Biochemist: The target is PTS sugar transporter subunit IIA from Enterococcaceae, with this sequence: MRYILIATHSTFASGINESLKLLIGERPEISVIDAYVDESDFTLKMDEFFSEFNSDDEYVVFTDLFGGSVNQKIFSYKNRYEFHLITGFNLPVILEIILYGNQLSISVVEDIIEKCRKELSLVNIESDDTDEENFI

The starting binder is a nanobody, numbered sequentially along its chain: EVQLVESGGGLVKPGGSLRLSCAASGFTFSNYDMFWFRQAPGKEREFVSAISKSGVIGYADSVKGRFTISRDNAKNSLYLQMNSLRAEDTAVYYCVTFVYSGDHGNVYWGQGTLVTVSS

Predicted structure:
């Protein structure tokens, strides 16, 4: 099983999940944390996400900003749990991780991120990188 | 083997300054995000500051404006400049990173360096 946590400042995580429901349907394996929308301690929701942690399952956590308070708190969980921590995400990388049919090795995750990073682009492509080789 | 060795801790009066260093070895330093954490007596470890491999920086609210993180990739070194020190900054300070080995990653902590802020 692959479990996904999306954790953001404010309701960005919930908004992303609403978009995901439209694009790929409801996914019970997706959890969201909308941090700072009330006075509650959002680390309780992180504890809940890992409460049934199983080393045979895959866990991926997305955070909005590197070094922001949400990212800070989740990094502290790396001592206790095995998971992929991805920050500064876009919608393509979340979709690709959810839909990837095989195990997520480190090299697979890096390849997905590299591919999806290119989806953040100024529309009207001009490049002298690997895109030239793709036309040859 | 991954090694992180902190230095520069000591006793300082309130309002004083210290500069911490972390010497890293056993991995390609420039490819990894680096972190400072601290642990005060009787408290849990807490985040202090982070600097990504691309130079994006984050601070805990309690140190923002007083502490400055930096890195020197040529020297495999991480730094924390601590100014306007307060009694509540008294803690053991740790250099931290997460390093992948094959398909598995591990969190590595240095041994820590003690900072004591006392009159």
């Amino acid at each position: 099983m692959r479990y996904i946590l999306i954790a953001t400042h404010s309701t960005f995580a919930s908004g992303i999940n609403e978009s995901l429901k439209l694009l790929i349907g409801e996914r019970p394996e997706i959890s969201v944390i909308d941090a700072y929308v009330d006075e509650s301690d959002f680390t309780l929701k992180m504890d809940e996400f890992f409460s049934e942690f199983n080393s045979d399952d895959e866990y991926v956590v997305f955070t909005d900003l590197f070094g922001g308070s949400v990212n800070q708190k989740i990094f502290s969980y790396k001592n206790r749990y095995e998971f992929h921590l991805i920050t500064g995400f876009n919608l393509p990388v979340i979709l690709e991780i959810i839909l990837y049919g095989n195990q997520l090795s480190i090299s697979v995750v890096e390849d997905i991120i590299e591919k999806c990073r290119k989806e953040l682009s100024l529309v009207n492509i001009e490049s002298d990188d690997t895109d030239e080789e793709n036309f040859i | 083997e991954v090694q992180l060795v902190e230095s520069g801790g000591g006793l300082v009066k309130p309002g004083g300054s210290l500069r911490l260093s972390c010497a890293a070895s056993g991995f390609t330093f420039s490819n990894y995000d680096m972190f400072w954490f601290r642990q005060a007596p009787g408290k849990e470890r807490e985040f202090v500051s982070a600097i990504s491999k691309s130079g994006v920086i984050g601070y805990a609210d309690s140190v923002k404006g007083r502490f400055t993180i930096s890195r020197d990739n040529a020297k495999n070194s991480l730094y924390l400049q601590m100014n306007s020190l307060r009694a509540e900054d008294t803690a053991v300070y740790y250099c931290v990173t997460f390093v992948y080995s094959g398909d598995h990653g591990n969190v590595y902590w240095g041994q820590g360096t003690l900072v004591t802020v006392s009159s």

Structural biologist: All the structures and binding effects we discuss are predictions, and none is measured.

Biochemist: Is p.Gly105Tyr in the binder predicted to improve binding, or is it a liability?

Structural biologist: It improves predicted binding greatly, and this mutant becomes the baseline, the design to beat. Gly105, in CDR3, only grazes the target's Glu82. Tyrosine lies against target residues Glu82, Phe83, His84 and Ile106, with a backbone hydrogen bond to Glu82 and a hydrogen bond to His84. Elsewhere, the target's Phe75 trades contact with the binder's Phe37 and Val96 for Phe47. The gain probably comes from a broad ring with a polar tip covering surface that glycine cannot reach.

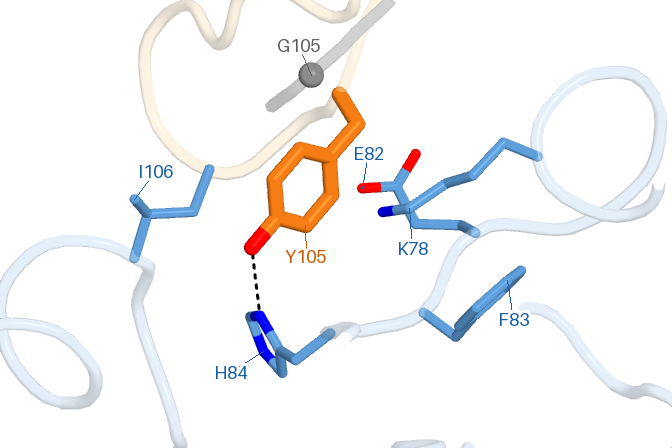
The p.Gly105Tyr site is shown with the old residue in gray, the new one in orange, and target residues including Glu82, Phe83, His84 and Ile106 in blue. Here and below, any dashes link polar atoms that lie close in one sampled model; the text goes by what most predictions agree on, which may be fewer bonds.

Biochemist: Is the interaction likely to be reinforced by p.Gly58Thr?

Structural biologist: No, it is predicted to be badly undermined, so glycine stays. Gly58, in CDR2, sits just within reach of the target's Gly67, and the threonine mutant has no reliably predicted binding position. There may be too little room for a branched side chain, or the binder may need a backbone shape that glycine adopts more easily.

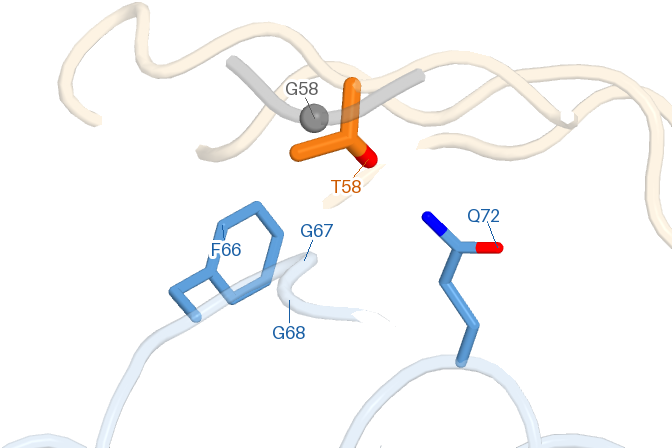
The p.Gly58Thr substitution appears with target residues Phe66, Gly67, Gly68 and Gln72.

Biochemist: Should p.Tyr105Ser give the target a stronger partner than the baseline?

Structural biologist: No, a weaker one is predicted, and Tyr105 stays. Serine keeps the backbone hydrogen bond to the target's Glu82 and adds a further hydrogen bond to it. However, it gives up the ring's packing and the bond to the target's His84. A hydroxyl alone apparently cannot replace the whole tyrosine.

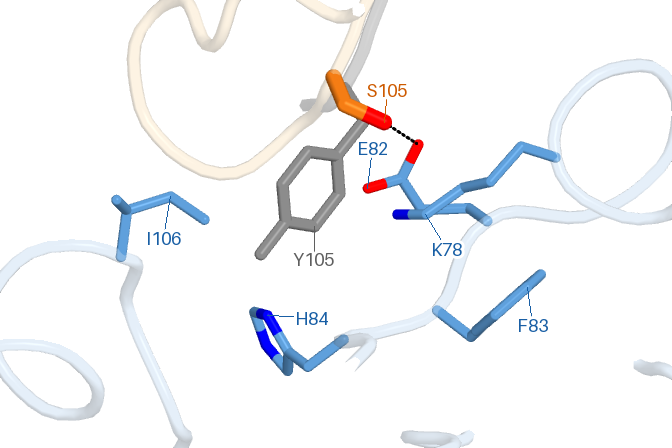
The p.Tyr105Ser site is drawn with target residues Lys78, Glu82, Phe83, His84 and Ile106.

Biochemist: Is the p.Phe35Trp mutant predicted to be the better binder here?

Structural biologist: No, it is predicted to be comparable, so the baseline keeps Phe35. This CDR1 residue rests against the target's Phe75, and tryptophan reaches the target's Phe66 as well. Meanwhile, the binder's Phe37 replaces Phe47 against Phe75. Either aromatic side chain seems to fit, but the extra reach brings no evident benefit.

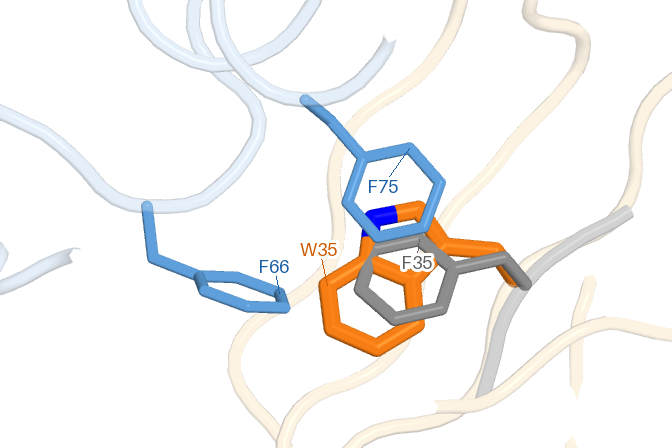
The p.Phe35Trp substitution is shown beside the target's Phe66 and Phe75.

Biochemist: Is the p.Tyr105Arg version expected to bind better than the baseline?

Structural biologist: No, it is expected to be a far poorer binder and is dropped. Tyrosine covers the target's Glu82 to His84 stretch and Ile106, whereas the arginine mutant cannot be placed with confidence. A positive charge might look attractive near Glu82, but a long, flexible side chain is probably a poor substitute for the ring.

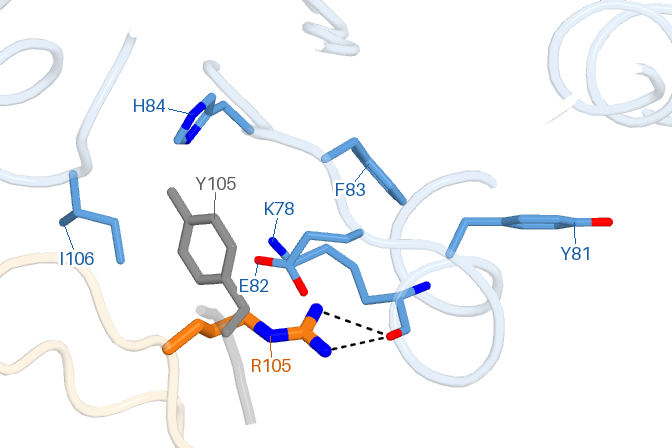
The p.Tyr105Arg site appears with target residues including Tyr81, Glu82, Phe83 and His84.

Biochemist: Does p.Ser52Phe improve modelled binding, or is it a liability?

Structural biologist: It is a severe liability in the predictions, so serine stays. Ser52, in CDR2, contacts the target's Phe66 alongside the binder's Asp33, Ala50 and Val56. With phenylalanine there, no dependable arrangement of the complex emerges. My inference is that another ring overcrowds the space where Phe66 sits.

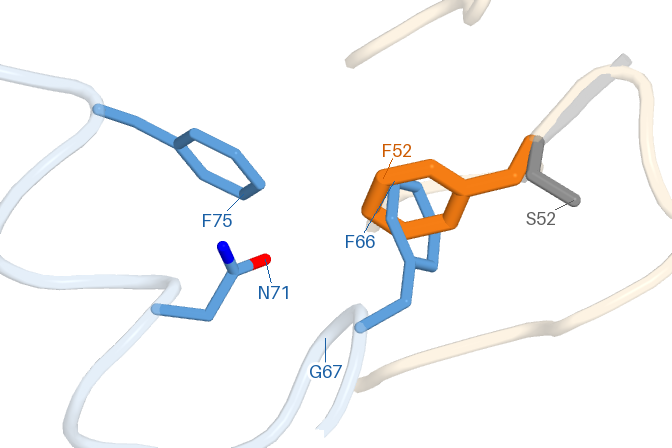
The p.Ser52Phe mutant is laid onto the baseline's pose, with target residues Phe66, Gly67, Asn71 and Phe75.

Biochemist: Is p.Asp103Asn likely to reinforce the interaction with the target?

Structural biologist: No, it is expected to leave it as it is, and Asp103 is retained. In this baseline, the CDR3 aspartate only brushes the target's Glu82 and Ile106, and asparagine brushes just Glu82. With so little contact, removing the charge plausibly matters little.

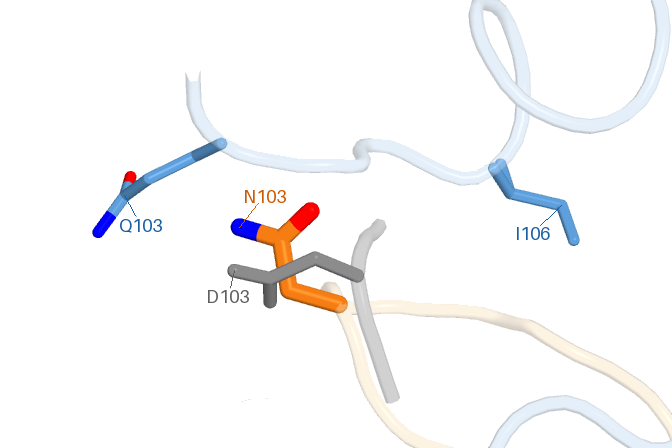
The p.Asp103Asn substitution is drawn with the target's Gln103 and Ile106.

Biochemist: Would p.Asp33Arg give the target a stronger partner?

Structural biologist: No, a much weaker one is predicted, so the baseline stands. Asp33, in CDR1, lies against the target's Phe66. The arginine mutant's placement is too uncertain to read contacts from. Arginine both adds bulk and reverses the charge, and this mutant alone cannot separate those effects.

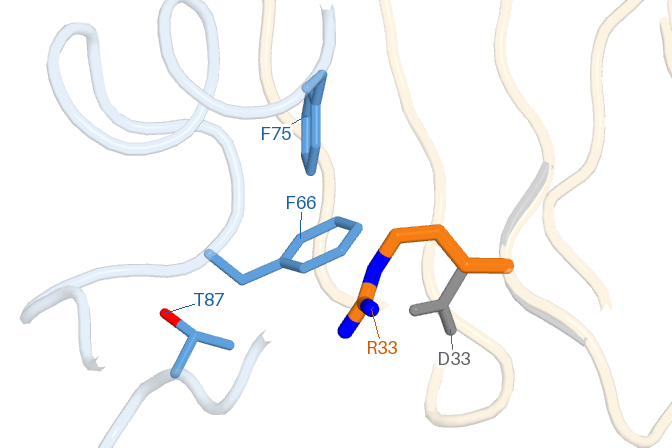
The p.Asp33Arg mutant is superimposed on the baseline's pose, with target residues Phe66, Phe75 and Thr87.

Biochemist: Is the p.Tyr105Val mutant predicted to be the better binder?

Structural biologist: No, it is predicted to be far worse and is set aside. No trustworthy complex emerges to compare with tyrosine's fit against the target's Phe83, His84 and Ile106. Valine is hydrophobic, but it is short and its side chain cannot form hydrogen bonds, which suggests that hydrophobicity alone is not enough here.

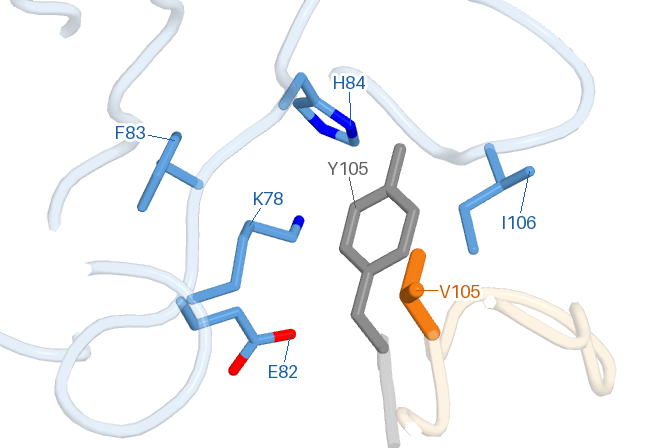
The p.Tyr105Val site is shown with target residues Lys78, Glu82, Phe83, His84 and Ile106.

Biochemist: Should the p.Asp33Asn version be a better binder than the baseline?

Structural biologist: No, it is computed to be a much poorer one, so aspartate stays. Asparagine is nearly the same size, yet the mutant has no convincing position on the target. That points to a role for the negative charge, although aspartate's contact with the target's uncharged Phe66 does not explain why.

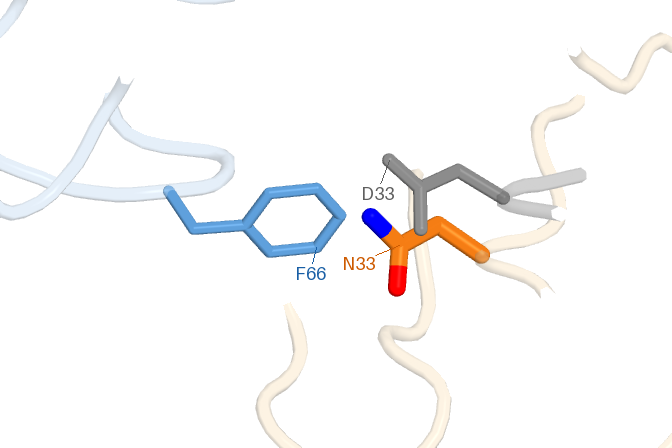
The p.Asp33Asn substitution appears beside the target's Phe66.

Biochemist: Is p.Tyr105Pro expected to help binding, or to be a liability?

Structural biologist: It is a major predicted liability, and tyrosine is kept. Proline only skims the target's Lys78 and Glu82, losing tyrosine's packing and hydrogen bonds. The binder's neighbouring His104 gains a hydrogen bond to Glu82, evidently too little to compensate. Besides lacking the aromatic ring, proline has no backbone amide hydrogen and restricts the loop's shape, either of which could add to the cost.

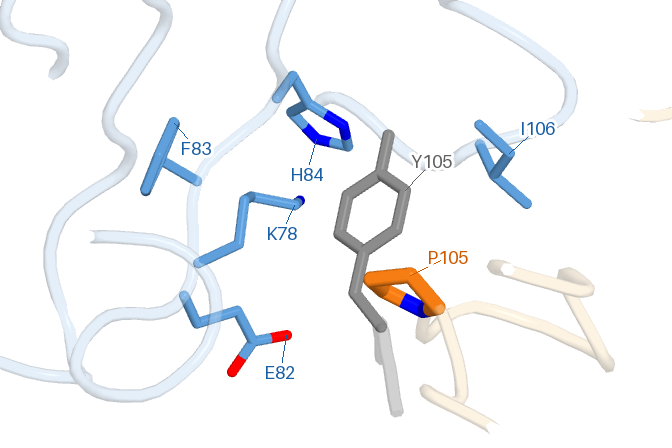
The p.Tyr105Pro site is drawn among target residues Lys78, Glu82, Phe83, His84 and Ile106.

Biochemist: Is the interaction likely to be reinforced by p.Tyr100Ser?

Structural biologist: Yes, it is predicted to be reinforced, and the baseline now carries Ser100 along with Tyr105. Both tyrosine and serine at this CDR3 position touch the target's Ile106, so the contacts do not explain the gain. Perhaps the smaller side chain lets the loop settle more comfortably against the target.

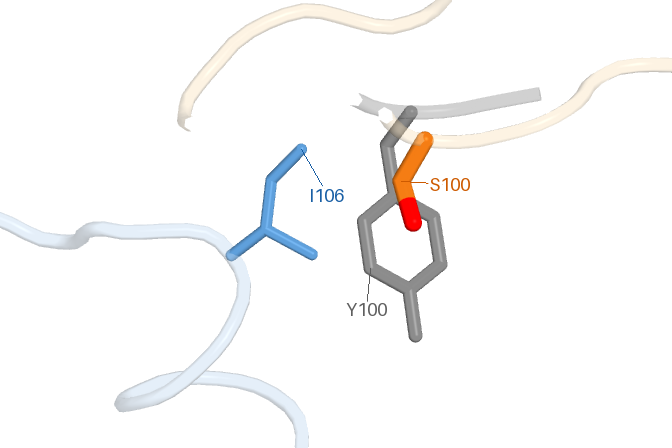
The p.Tyr100Ser substitution is shown next to the target's Ile106.

Biochemist: Should p.Ser52Ile give the target a stronger partner than this baseline?

Structural biologist: No, a far weaker one is predicted, so Ser52 is kept. Serine sits against the target's Phe66, while the isoleucine mutant cannot be positioned reliably. A branched aliphatic side chain thus fares badly here, as an aromatic one does, which suggests that the site needs something small or polar despite its hydrophobic partner.

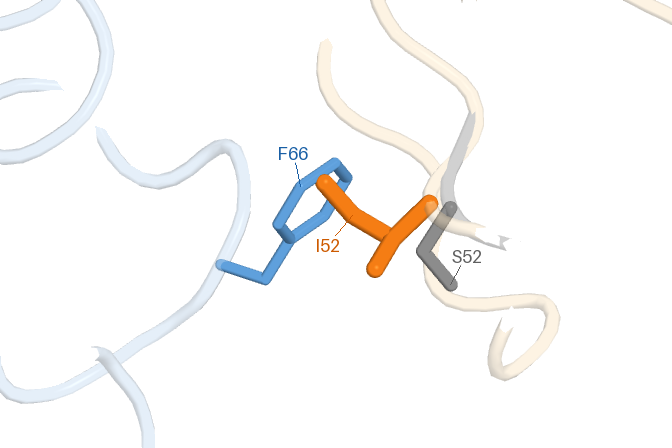
The p.Ser52Ile mutant is overlaid on the baseline's pose, beside the target's Phe66.

Biochemist: With Ser100 in place, is the p.Tyr105Ser mutant predicted to be the better binder?

Structural biologist: No, it is predicted to be far worse, so Tyr105 remains. Here tyrosine packs against the target's Phe83, His84 and Ile106 and forms hydrogen bonds with Glu82 and His84. Serine makes only glancing contact with Glu82, without the hydrogen bonds it forms in the Tyr100 background. That may be why the penalty is larger this time.

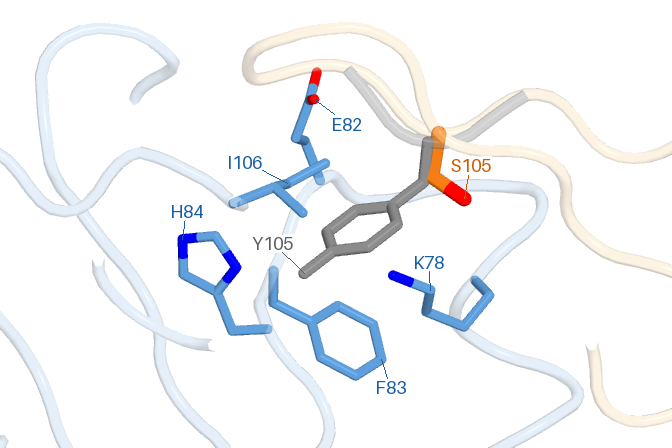
The p.Tyr105Ser substitution appears with target residues Lys78, Glu82, Phe83, His84 and Ile106.

Biochemist: Is the p.Asp103Asn version of this Ser100 baseline expected to be a better binder?

Structural biologist: No, the two are predicted to be on par, and aspartate stays. Asp103 now rests against the target's Ser105 and forms a hydrogen bond to the backbone of the target's Ile106. Asparagine preserves both contacts, so the charge seems dispensable even when this position is more closely engaged.

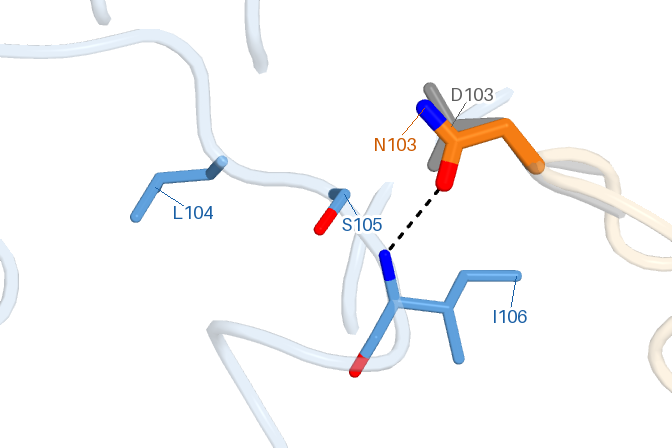
The p.Asp103Asn site is shown with target residues Leu104, Ser105 and Ile106.

Biochemist: Does p.Asp33Glu improve predicted binding, or is it a liability?

Structural biologist: Neither; it is computed to be neutral, so the baseline keeps Asp33. Both acids lie against the target's Phe66. Since the longer glutamate is tolerated while asparagine and arginine are not, negative charge appears to matter more than exact length, though those two mutants come from the earlier baseline.

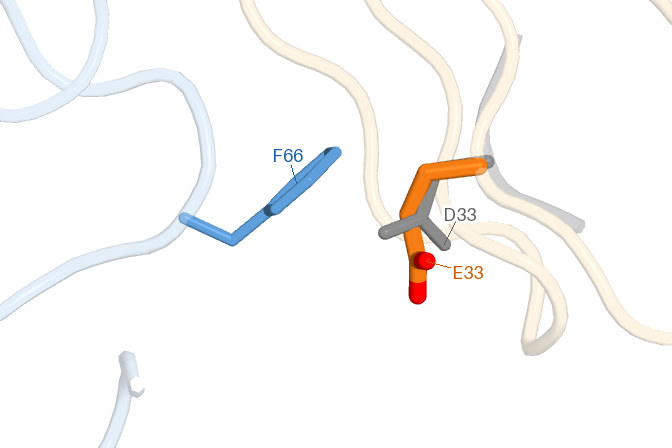
The p.Asp33Glu substitution is drawn next to the target's Phe66.

Biochemist: Is the interaction with the target likely to be reinforced by p.Phe98Glu?

Structural biologist: Yes, the predicted interaction is stronger, and Glu98 joins the baseline. Phe98, in CDR3, leans on the target's Lys78. Glutamate keeps that contact, adds a salt bridge to the lysine and touches the target's Phe75. Elsewhere, the binder's His104 gains packing and a hydrogen bond with the target's Glu82, and the binder's Phe37 replaces Phe47 against Phe75. Pairing with lysine's positive charge probably helps, although those other shifts may contribute.

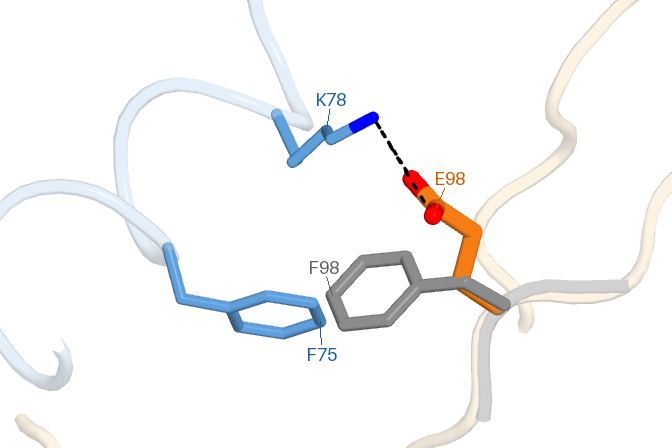
The p.Phe98Glu substitution is shown with the target's Phe75 and Lys78.

Biochemist: Which design comes out best overall?

Structural biologist: The p.Phe98Glu + p.Tyr100Ser + p.Gly105Tyr mutant, which is predicted to bind far better than the starting nanobody and has a confidently modelled interface. Its sequence is: EVQLVESGGGLVKPGGSLRLSCAASGFTFSNYDMFWFRQAPGKEREFVSAISKSGVIGYADSVKGRFTISRDNAKNSLYLQMNSLRAEDTAVYYCVTEVSSGDHYNVYWGQGTLVTVSS

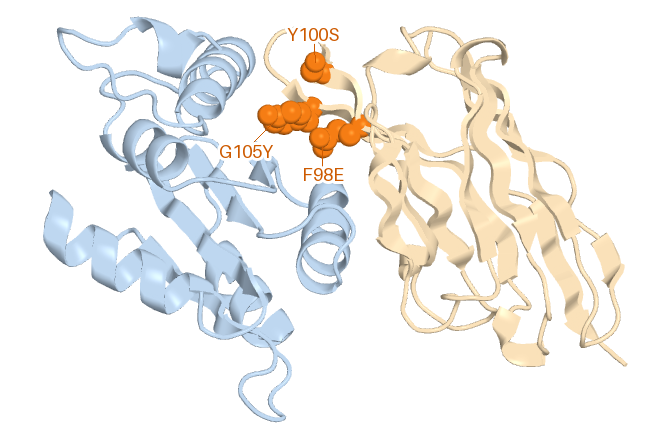
The whole final complex is shown with the target in pale blue, the binder in pale orange, and the side chains that differ from the start as orange spheres.

Biochemist: So what does this target want from a binder?

Structural biologist: In CDR3, the predictions favor tyrosine at 105 to cover the target's Glu82, Phe83, His84 and Ile106, glutamate at 98 to pair with its Lys78, and a small serine over tyrosine at 100. Around the target's Phe66, they favor an acid at binder position 33 and serine at 52, with glycine kept nearby at 58. Position 35 accepts phenylalanine or tryptophan against the target's Phe75, and 103 accepts aspartate or asparagine. The binder's Phe47 and Tyr59 also meet the target's Gln72, and the binder's Trp109 meets the target's Asn79, but no mutant tests those contacts.

The predictions argue against replacing the binder's Tyr105 with serine, valine, proline or arginine, putting a bulky hydrophobic side chain at 52 or threonine at 58, and removing or reversing the negative charge at 33.